The starting design is a 64-residue minibinder with three helices, modelled against a bacterial inosose isomerase.

Target sequence: MINNNSKEHVLMFRSLDPGAIGVTAPFEQSMDWAVKYGFEGISFPVGYALEKGVACVKEAFASRNLKPSVFGLSVDYRSDDAAFRNTFPQLATEAACAAQAGVTRCSTWVLPGRKEMSDSDYFNLLKVRLGECARVLAGHGIRLGLEFLGPKTLRQSLGLAADGLYSAERMLDLVAAIGVPGTGLLLDAWHWHTSGGTTAVFSTLSNELVVDVHVNDAPAGLSLDELIDNKRCLPGATGVIDLAGFADGLRKIGYDGPVAVEPFSEELNALPDEQAVSVTAQALSKYF

Starting binder: MAYRSSPLSEQTKHEIRALLDDFAPDATFEDMWDFLEYRFGKDVNEEGREQIKEMVREFLEKRK

The two are predicted to dock like this:
Amino acid sequence: MINNNSKEHVLMFRSLDPGAIGVTAPFEQSMDWAVKYGFEGISFPVGYALEKGVACVKEAFASRNLKPSVFGLSVDYRSDDAAFRNTFPQLATEAACAAQAGVTRCSTWVLPGRKEMSDSDYFNLLKVRLGECARVLAGHGIRLGLEFLGPKTLRQSLGLAADGLYSAERMLDLVAAIGVPGTGLLLDAWHWHTSGGTTAVFSTLSNELVVDVHVNDAPAGLSLDELIDNKRCLPGATGVIDLAGFADGLRKIGYDGPVAVEPFSEELNALPDEQAVSVTAQALSKYF
Amino acid sequence: MAYRSSPLSEQTKHEIRALLDDFAPDATFEDMWDFLEYRFGKDVNEEGREQIKEMVREFLEKRK
Repeated sequence: MINNNSKEHVLMFRSLDPGAIGVTAPFEQSMDWAVKYGFEGISFPVGYALEKGVACVKEAFASRNLKPSVFGLSVDYRSDDAAFRNTFPQLATEAACAAQAGVTRCSTWVLPGRKEMSDSDYFNLLKVRLGECARVLAGHGIRLGLEFLGPKTLRQSLGLAADGLYSAERMLDLVAAIGVPGTGLLLDAWHWHTSGGTTAVFSTLSNELVVDVHVNDAPAGLSLDELIDNKRCLPGATGVIDLAGFADGLRKIGYDGPVAVEPFSEELNALPDEQAVSVTAQALSKYF
Repeated sequence: MAYRSSPLSEQTKHEIRALLDDFAPDATFEDMWDFLEYRFGKDVNEEGREQIKEMVREFLEKRK
């Protein structure tokens, strides 16, 4: 379903990703906390909706005036051809469910490379497999967002050469090669920062090229090359990532999608669930 | 009702096994778990999270 609430000045909106902040409470409780603490949306639980029935879940969102924001791509495009073929058919079912609930965005993270595969072979593999996924999603009015992973420490742990698919510019090459309108980036401030990105990237972006956004911060006292992918902070906790510039760039391109916090913080994950939601909302509101 | 009560699926186990093969020979348990925790573990129950850790331990034992 295309949401008919569109306005001439649709703005980006704050969305809760409960899993990213350690929340284990049931979905309905997470929705109630999203409303209580001023989130406008929450990640769409496509598997739950298939189990419970999309009409039930759609009503739960509508009764709370809460937007279903984004779901994760479940197709195994990363493993062998058999895994891709076996999991690909489920996408049409998931996309139909999500679309019926008004969801227009799906995203996935993309490894910067594969051990023992040339960068060009890997790029072509992704183009084919993610292109097929993007076309199915587009047939349901859903945009696919691709997340590049920036940390050098991650590339090192995966044994990859220095020139893999780990920057906004390289991922935009893949988006262009896929060639499906609406396909774009999941732009994560952390991956932008760890890949050496600057606000200059926003001169090459548009609302059509950004599907989903994650925000966070980086620990102080580490060089760019020392940052570890799952050791991040809440937005603004350290000021290492230029979130003011990042948010300004998103506004200048007219980004109208969800913004969610992905802090990967042990301290945050140790908090009681409701408190984790509350402090996350406070941090996000500083910039969005 | 439960948003995050899913068990670790066979599909996800297959994907994790393939990803473990991608890690450098000197990658540690922490390197692997740090990557997998938020890519897969955030959507599964605690039993599923422990299963992922055990898969990493078993993989590392076989490498030795």

Every structure and binding outcome here is a computer prediction, not a measurement.

On the binder's first helix, Q11 hydrogen-bonds to the backbone of target S74, and E15 forms a salt bridge with target R78. The following loop rests F23 on target S157 and L158. The second helix gathers F35, R39 and F40 around target W109, while binder Y38 meets target F264. Near the binder's N-terminus, Y3 lies against target P26 and F27.

Each variant is made from the best design so far and compared with it. Only predicted improvements are carried forward.

## D22W+A27H

Binder D22 grazes target L111, R114, K115 and L158, and binder A27 just reaches target S157. Predicted affinity falls sharply with the two changes. No reliable pose emerges, so contacts cannot explain the loss. Larger side chains may crowd the interface, but either change could be responsible.

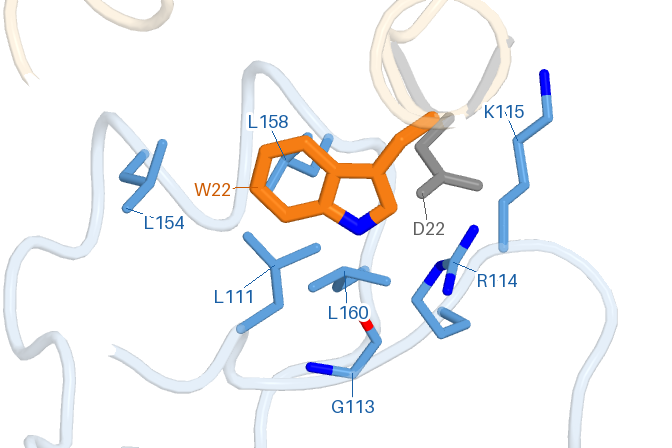
D22W laid onto the earlier pose, with the old side chain gray, the new one orange, and target residues including L111, R114, K115 and L158 blue. In every panel, a dashed line is a polar contact in that particular model; a bond that most other predictions lack is treated as absent in the text.

## D22E

Binder D22, on the fringe of target R114 and K115, now changes alone. This variant is predicted to bind more tightly, and it becomes the best design so far. E22 packs against target R114, forms a salt bridge with it and hydrogen-bonds to the K115 backbone, although binder R4 leaves target T24. The extra methylene probably brings the negative charge within reach of this basic loop.

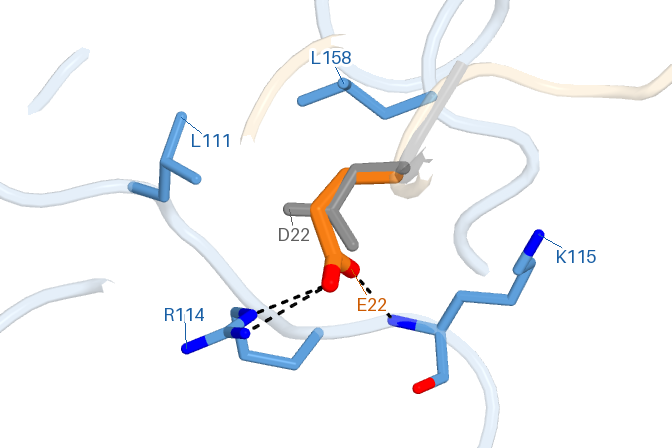
D22E beside target L111, R114, K115 and L158.

## Y3I

Binder Y3, in the N-terminal loop, now leans on target P26. With isoleucine there, the variant is expected only to match the best design so far, so tyrosine stays. I3 settles against target F27 and P45, apparently trading one hydrophobic contact for a comparable one.

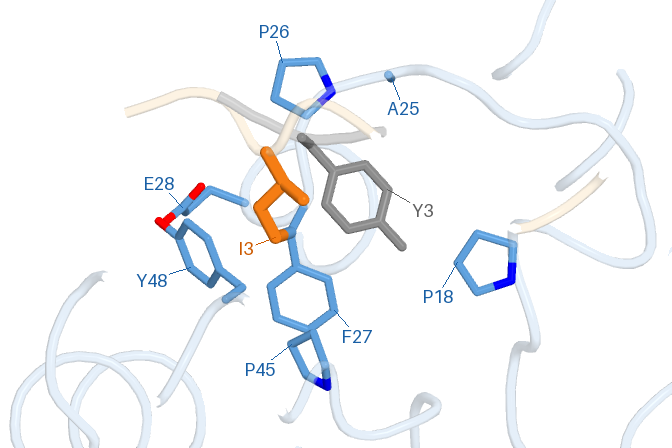
Y3I near target P26, F27, P45 and Y48.

## A2G+K42Q

Binder A2 brushes target Y48, while binder K42, on the second helix, pairs with target D17 and rests on G19. The predicted outcome is no real change in binding. G2 skims target A25 to F27, and Q42 keeps G19 but loses the salt bridge. New hydrogen bonds from binder Y3 and R4 to the target backbone may compensate, or the bridge may contribute little.

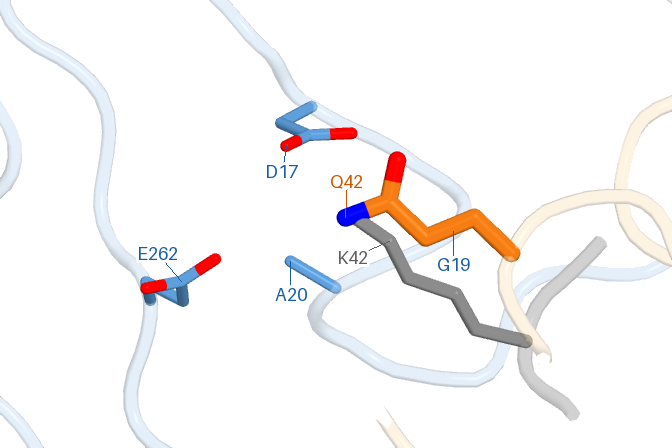
K42Q with target D17, G19, A20 and E262.

## A27Y+Y38N

Binder A27 lies at the edge of target S157. Binder Y38 packs against target N230 and F264 and hydrogen-bonds to N269. Together the changes bring a large loss of predicted affinity, and the variant cannot be placed with confidence. Removing the ring at 38 or adding bulk at 27 could each account for this.

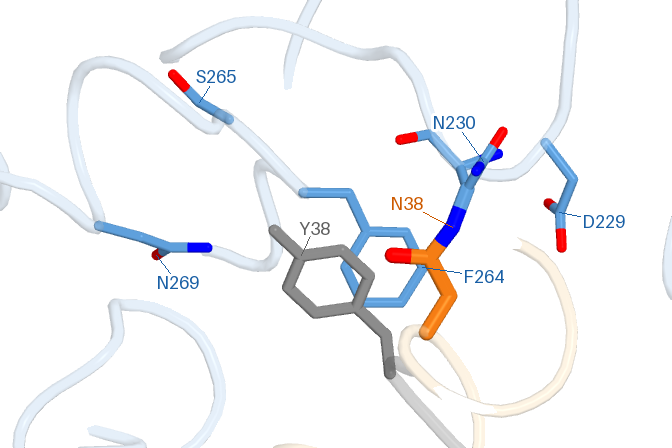
Y38N with target N230, F264 and N269.

## M1K+Y38F

Binder M1 has no consistent partner, and Y38 still meets target N230, F264 and N269. This variant is expected to bind about as well as the best design so far. F38 loses the N269 hydrogen bond but lies against target E262 and F264, while K1 touches target Y48 and bonds backbone to backbone with F27. The tyrosine hydroxyl looks dispensable, though new contacts, including a salt bridge from binder K42 to target E262, could mask a cost.

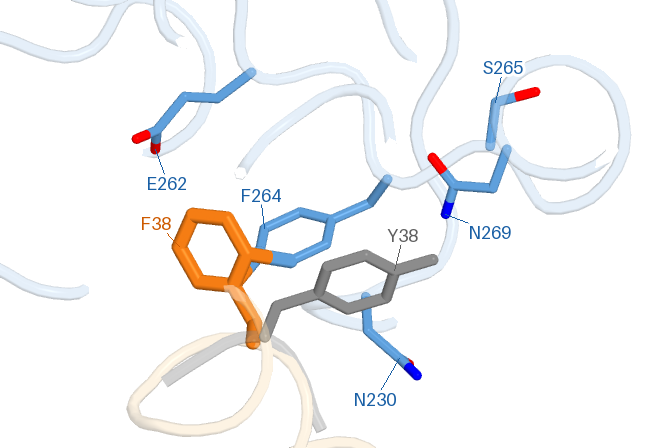
Y38F with target N230, E262, F264 and N269.

## R4Y+K42H

Binder R4 sits loosely by target P18, G19 and V23, and binder K42 bridges to target D17. With both replaced, the best design so far is predicted to remain the stronger binder. Y4 only grazes target A25. H42 contacts target G19 and F264, hydrogen-bonding to the G19 backbone, but makes no salt bridge. Since the A2G+K42Q variant tolerates losing that bridge, the cause may be a poorly suited ring or the removal of both positive charges.

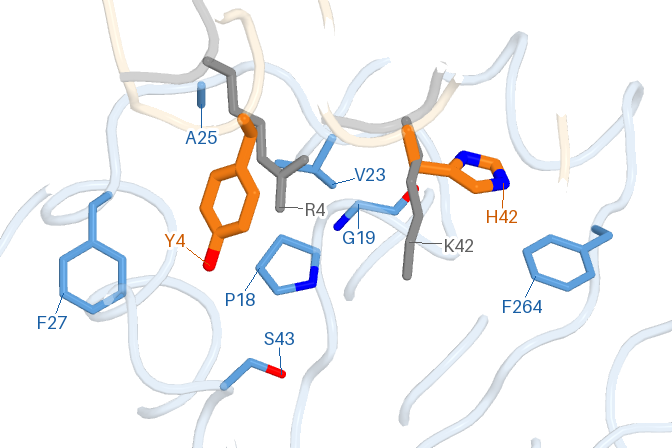
R4Y+K42H with target P18, G19, V23, A25 and F264.

## F35L+R39K

On the second helix, binder F35 contacts target W109, L111 and L154. Binder R39 lies on target W109 and pairs with D229, close to the like charge of R232. The computed outcome is a gain in binding, and both changes are carried forward alongside D22E.

L35 retains only target L154, while K39 keeps the arginine's neighbours and adds target L149. Elsewhere, binder D34 gains target I228, binder K42 bridges to target E262, and binder L19 leaves target W109. Slimmer side chains may let the helix seat better, but neither change can be credited alone.

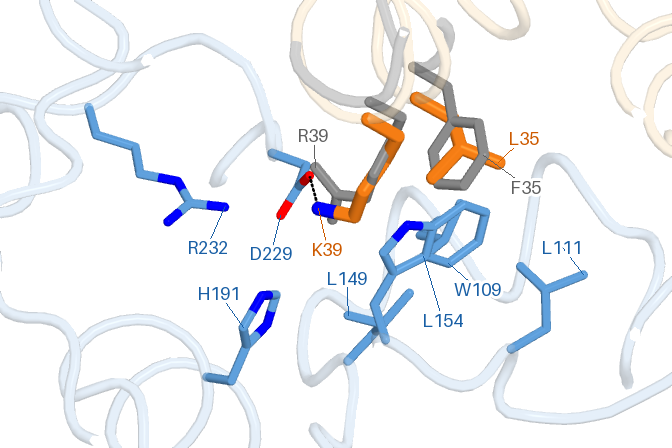
F35L+R39K among target W109, L149, L154, D229 and R232.

## D34N

Binder D34, also on the second helix, rests against target I228 and N230. Predicted affinity stays level with asparagine. N34 keeps both contacts and adds a hydrogen bond to N230, suggesting that this spot does not require a negative charge.

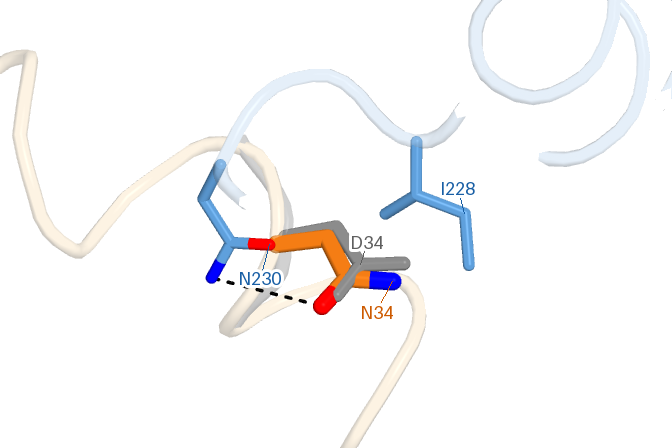
D34N against target I228 and N230.

## L19I+K42Q

Binder L19, on the first helix, touches target L111, and binder K42 now bridges to target D17 and E262. The variant is predicted to bind about as tightly as the best design so far. I19 only skims target R78 and W109, but binder L35 takes up L111, perhaps covering the gap. Q42 stays on target G19 and exchanges its salt bridges for a hydrogen bond to the A20 backbone.

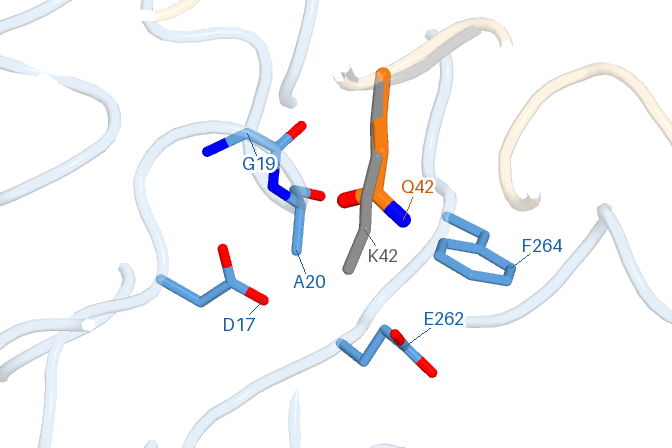
K42Q near target D17, G19, A20 and E262.

## L19F+D21E

Binder L19 sits on target L111, and the backbone of binder D21 hydrogen-bonds to target K115. With both changes, the best design so far is expected to remain much the stronger binder. F19 still meets L111, but E21 scarcely reaches K115. Binder E15 loses its salt bridge to target R78, and binder D34 and E37 lose target I228 and N230, respectively. Losses on both helices suggest that the binder shifts, possibly to accommodate the ring.

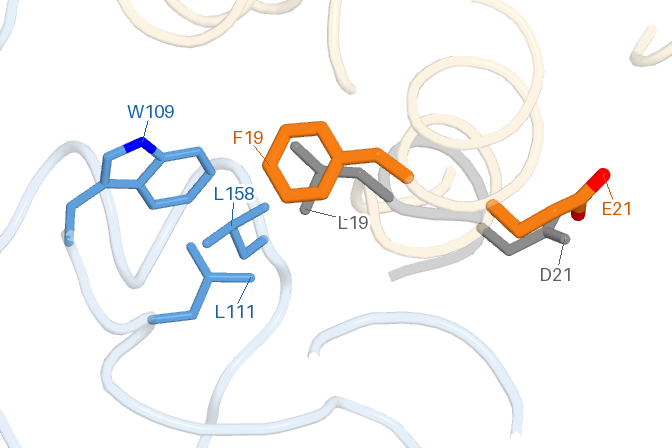
L19F+D21E with target W109, L111 and L158.

## Y3F

Binder Y3 now lies against target F27 and Y48. Removing its hydroxyl produces no real change in predicted binding. F3 makes only glancing contact with target T24, A25 and F27, so close packing here probably contributes little.

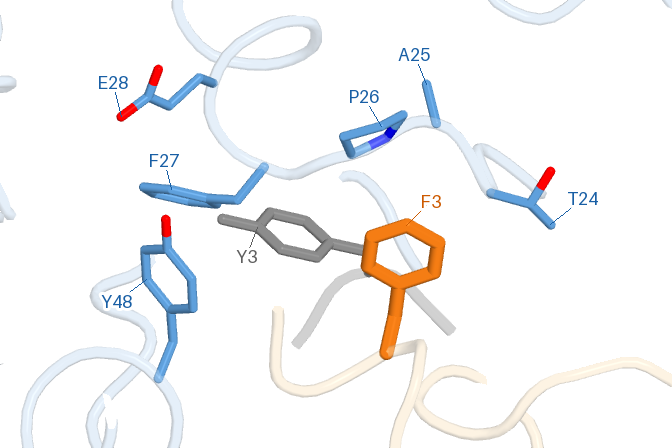
Y3F near target T24, A25, F27 and Y48.

## D21E

Binder D21, whose backbone bonds to target K115, now changes alone. Predicted affinity holds steady. E21 keeps the bond, as is reasonable for a main-chain interaction. This points to L19F, alone or in combination with D21E, as the source of that pair's large predicted loss.

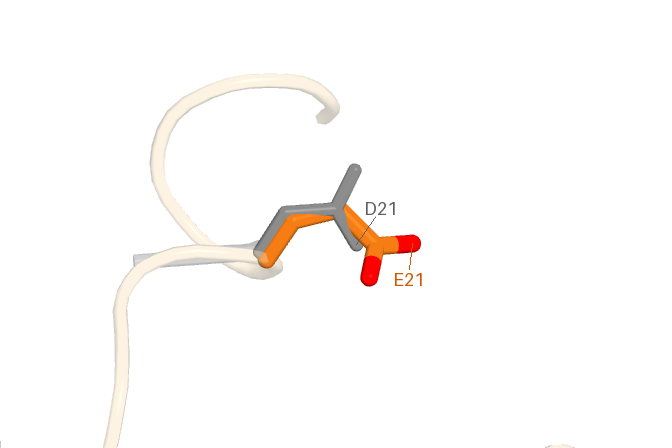
D21E, with no target residue close enough to be drawn.

## F23W

Binder F23, in the loop after the first helix, nestles against target S157 and L158. The tryptophan variant is expected to bind far more weakly than the best design so far. There is no trustworthy pose to inspect, but the larger indole may not fit where the phenyl ring does.

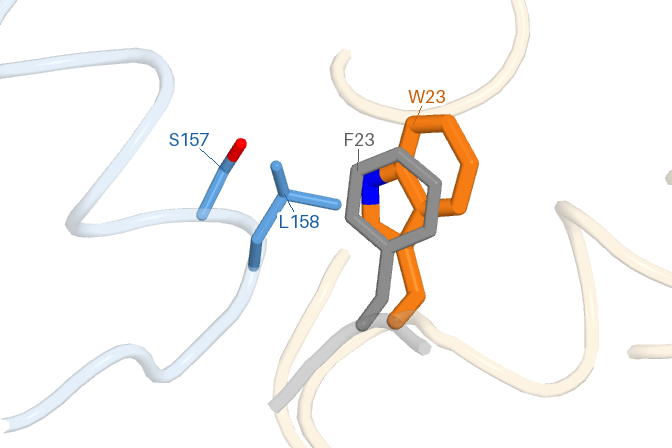
F23W with target S157 and L158.

## Y38H+K42Q

Binder Y38 engages target N230, F264 and N269, while binder K42 pairs with target D17 and E262. With these changes, the variant is predicted to fall behind the best design so far. H38 keeps F264 and hydrogen-bonds to target R232, and Q42 rests on target G19 and A20. Binder K39 switches its salt bridge from target D229 to E147. Because K42Q is tolerated in other pairings, the smaller, more polar ring at 38 is the likelier cause, though it is not tested alone.

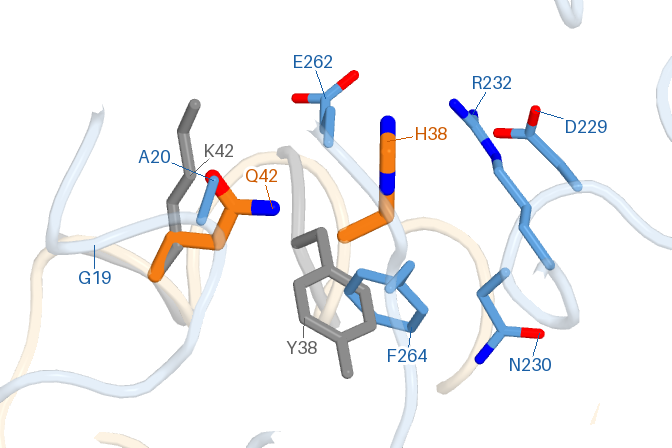
Y38H+K42Q with target G19, A20, N230, R232 and F264.

## Y3I revisited

Binder Y3, against target F27 and Y48, again becomes isoleucine, this time with L35 and K39 present. The modelled outcome is essentially unchanged binding. I3 contacts target F27, P45 and Y48 and bonds backbone to backbone with F27. The added contacts bring no evident benefit, again suggesting a permissive position.

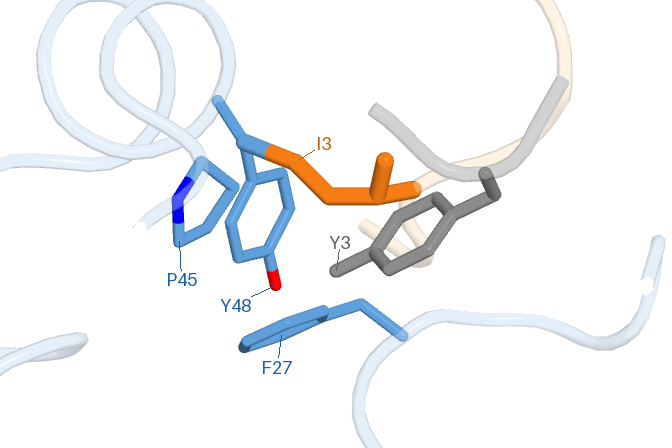
Y3I with target F27, P45 and Y48, the old binder laid onto the new pose.

## E37R

Binder E37, on the second helix, hydrogen-bonds to target N230. Reversing its charge leaves predicted affinity about the same, so glutamate stays. R37 forms a salt bridge with target E266, while the backbone of binder D34 picks up N230. One polar arrangement seems to substitute for another.

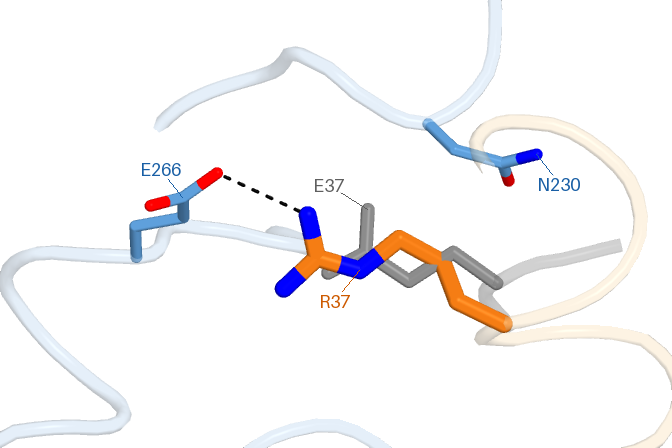
E37R with target N230 and E266.

## What this target wants

The best design overall carries D22E+F35L+R39K. It is predicted to bind far better than the starting design, and its interface is modelled with confidence.

Final binder: MAYRSSPLSEQTKHEIRALLDEFAPDATFEDMWDLLEYKFGKDVNEEGREQIKEMVREFLEKRK

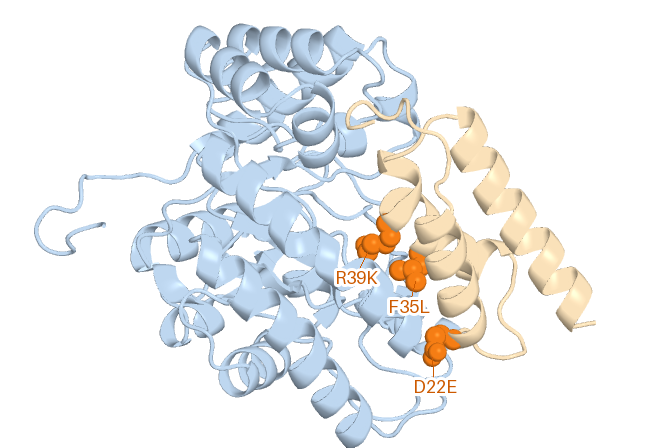
The whole final complex, with the target pale blue, the binder pale orange, and the side chains changed by D22E+F35L+R39K as orange spheres.

On the binder's first helix, the predictions favor an acid at 22 long enough to reach target R114, and an aliphatic residue at 19 near target L111. In the following loop, phenylalanine at 23 suits target S157 and L158. On the second helix, they favor L35 and K39 together, facing target L154, W109, L149 and D229, with tyrosine or phenylalanine at 38 against target F264. Binder Q11, E15, A24 and F40 also contact the target in both the starting and final designs, but their importance is untested.

Binder positions 3, 21, 34 and 37 accept the substitutions tried singly without predicted gain, and glutamine at 42 can be tolerated. The clearest thing to avoid is tryptophan at 23. Paired changes also argue, less directly, against added aromatic bulk at 19, 22 or 27, asparagine or histidine at 38, and R4Y+K42H.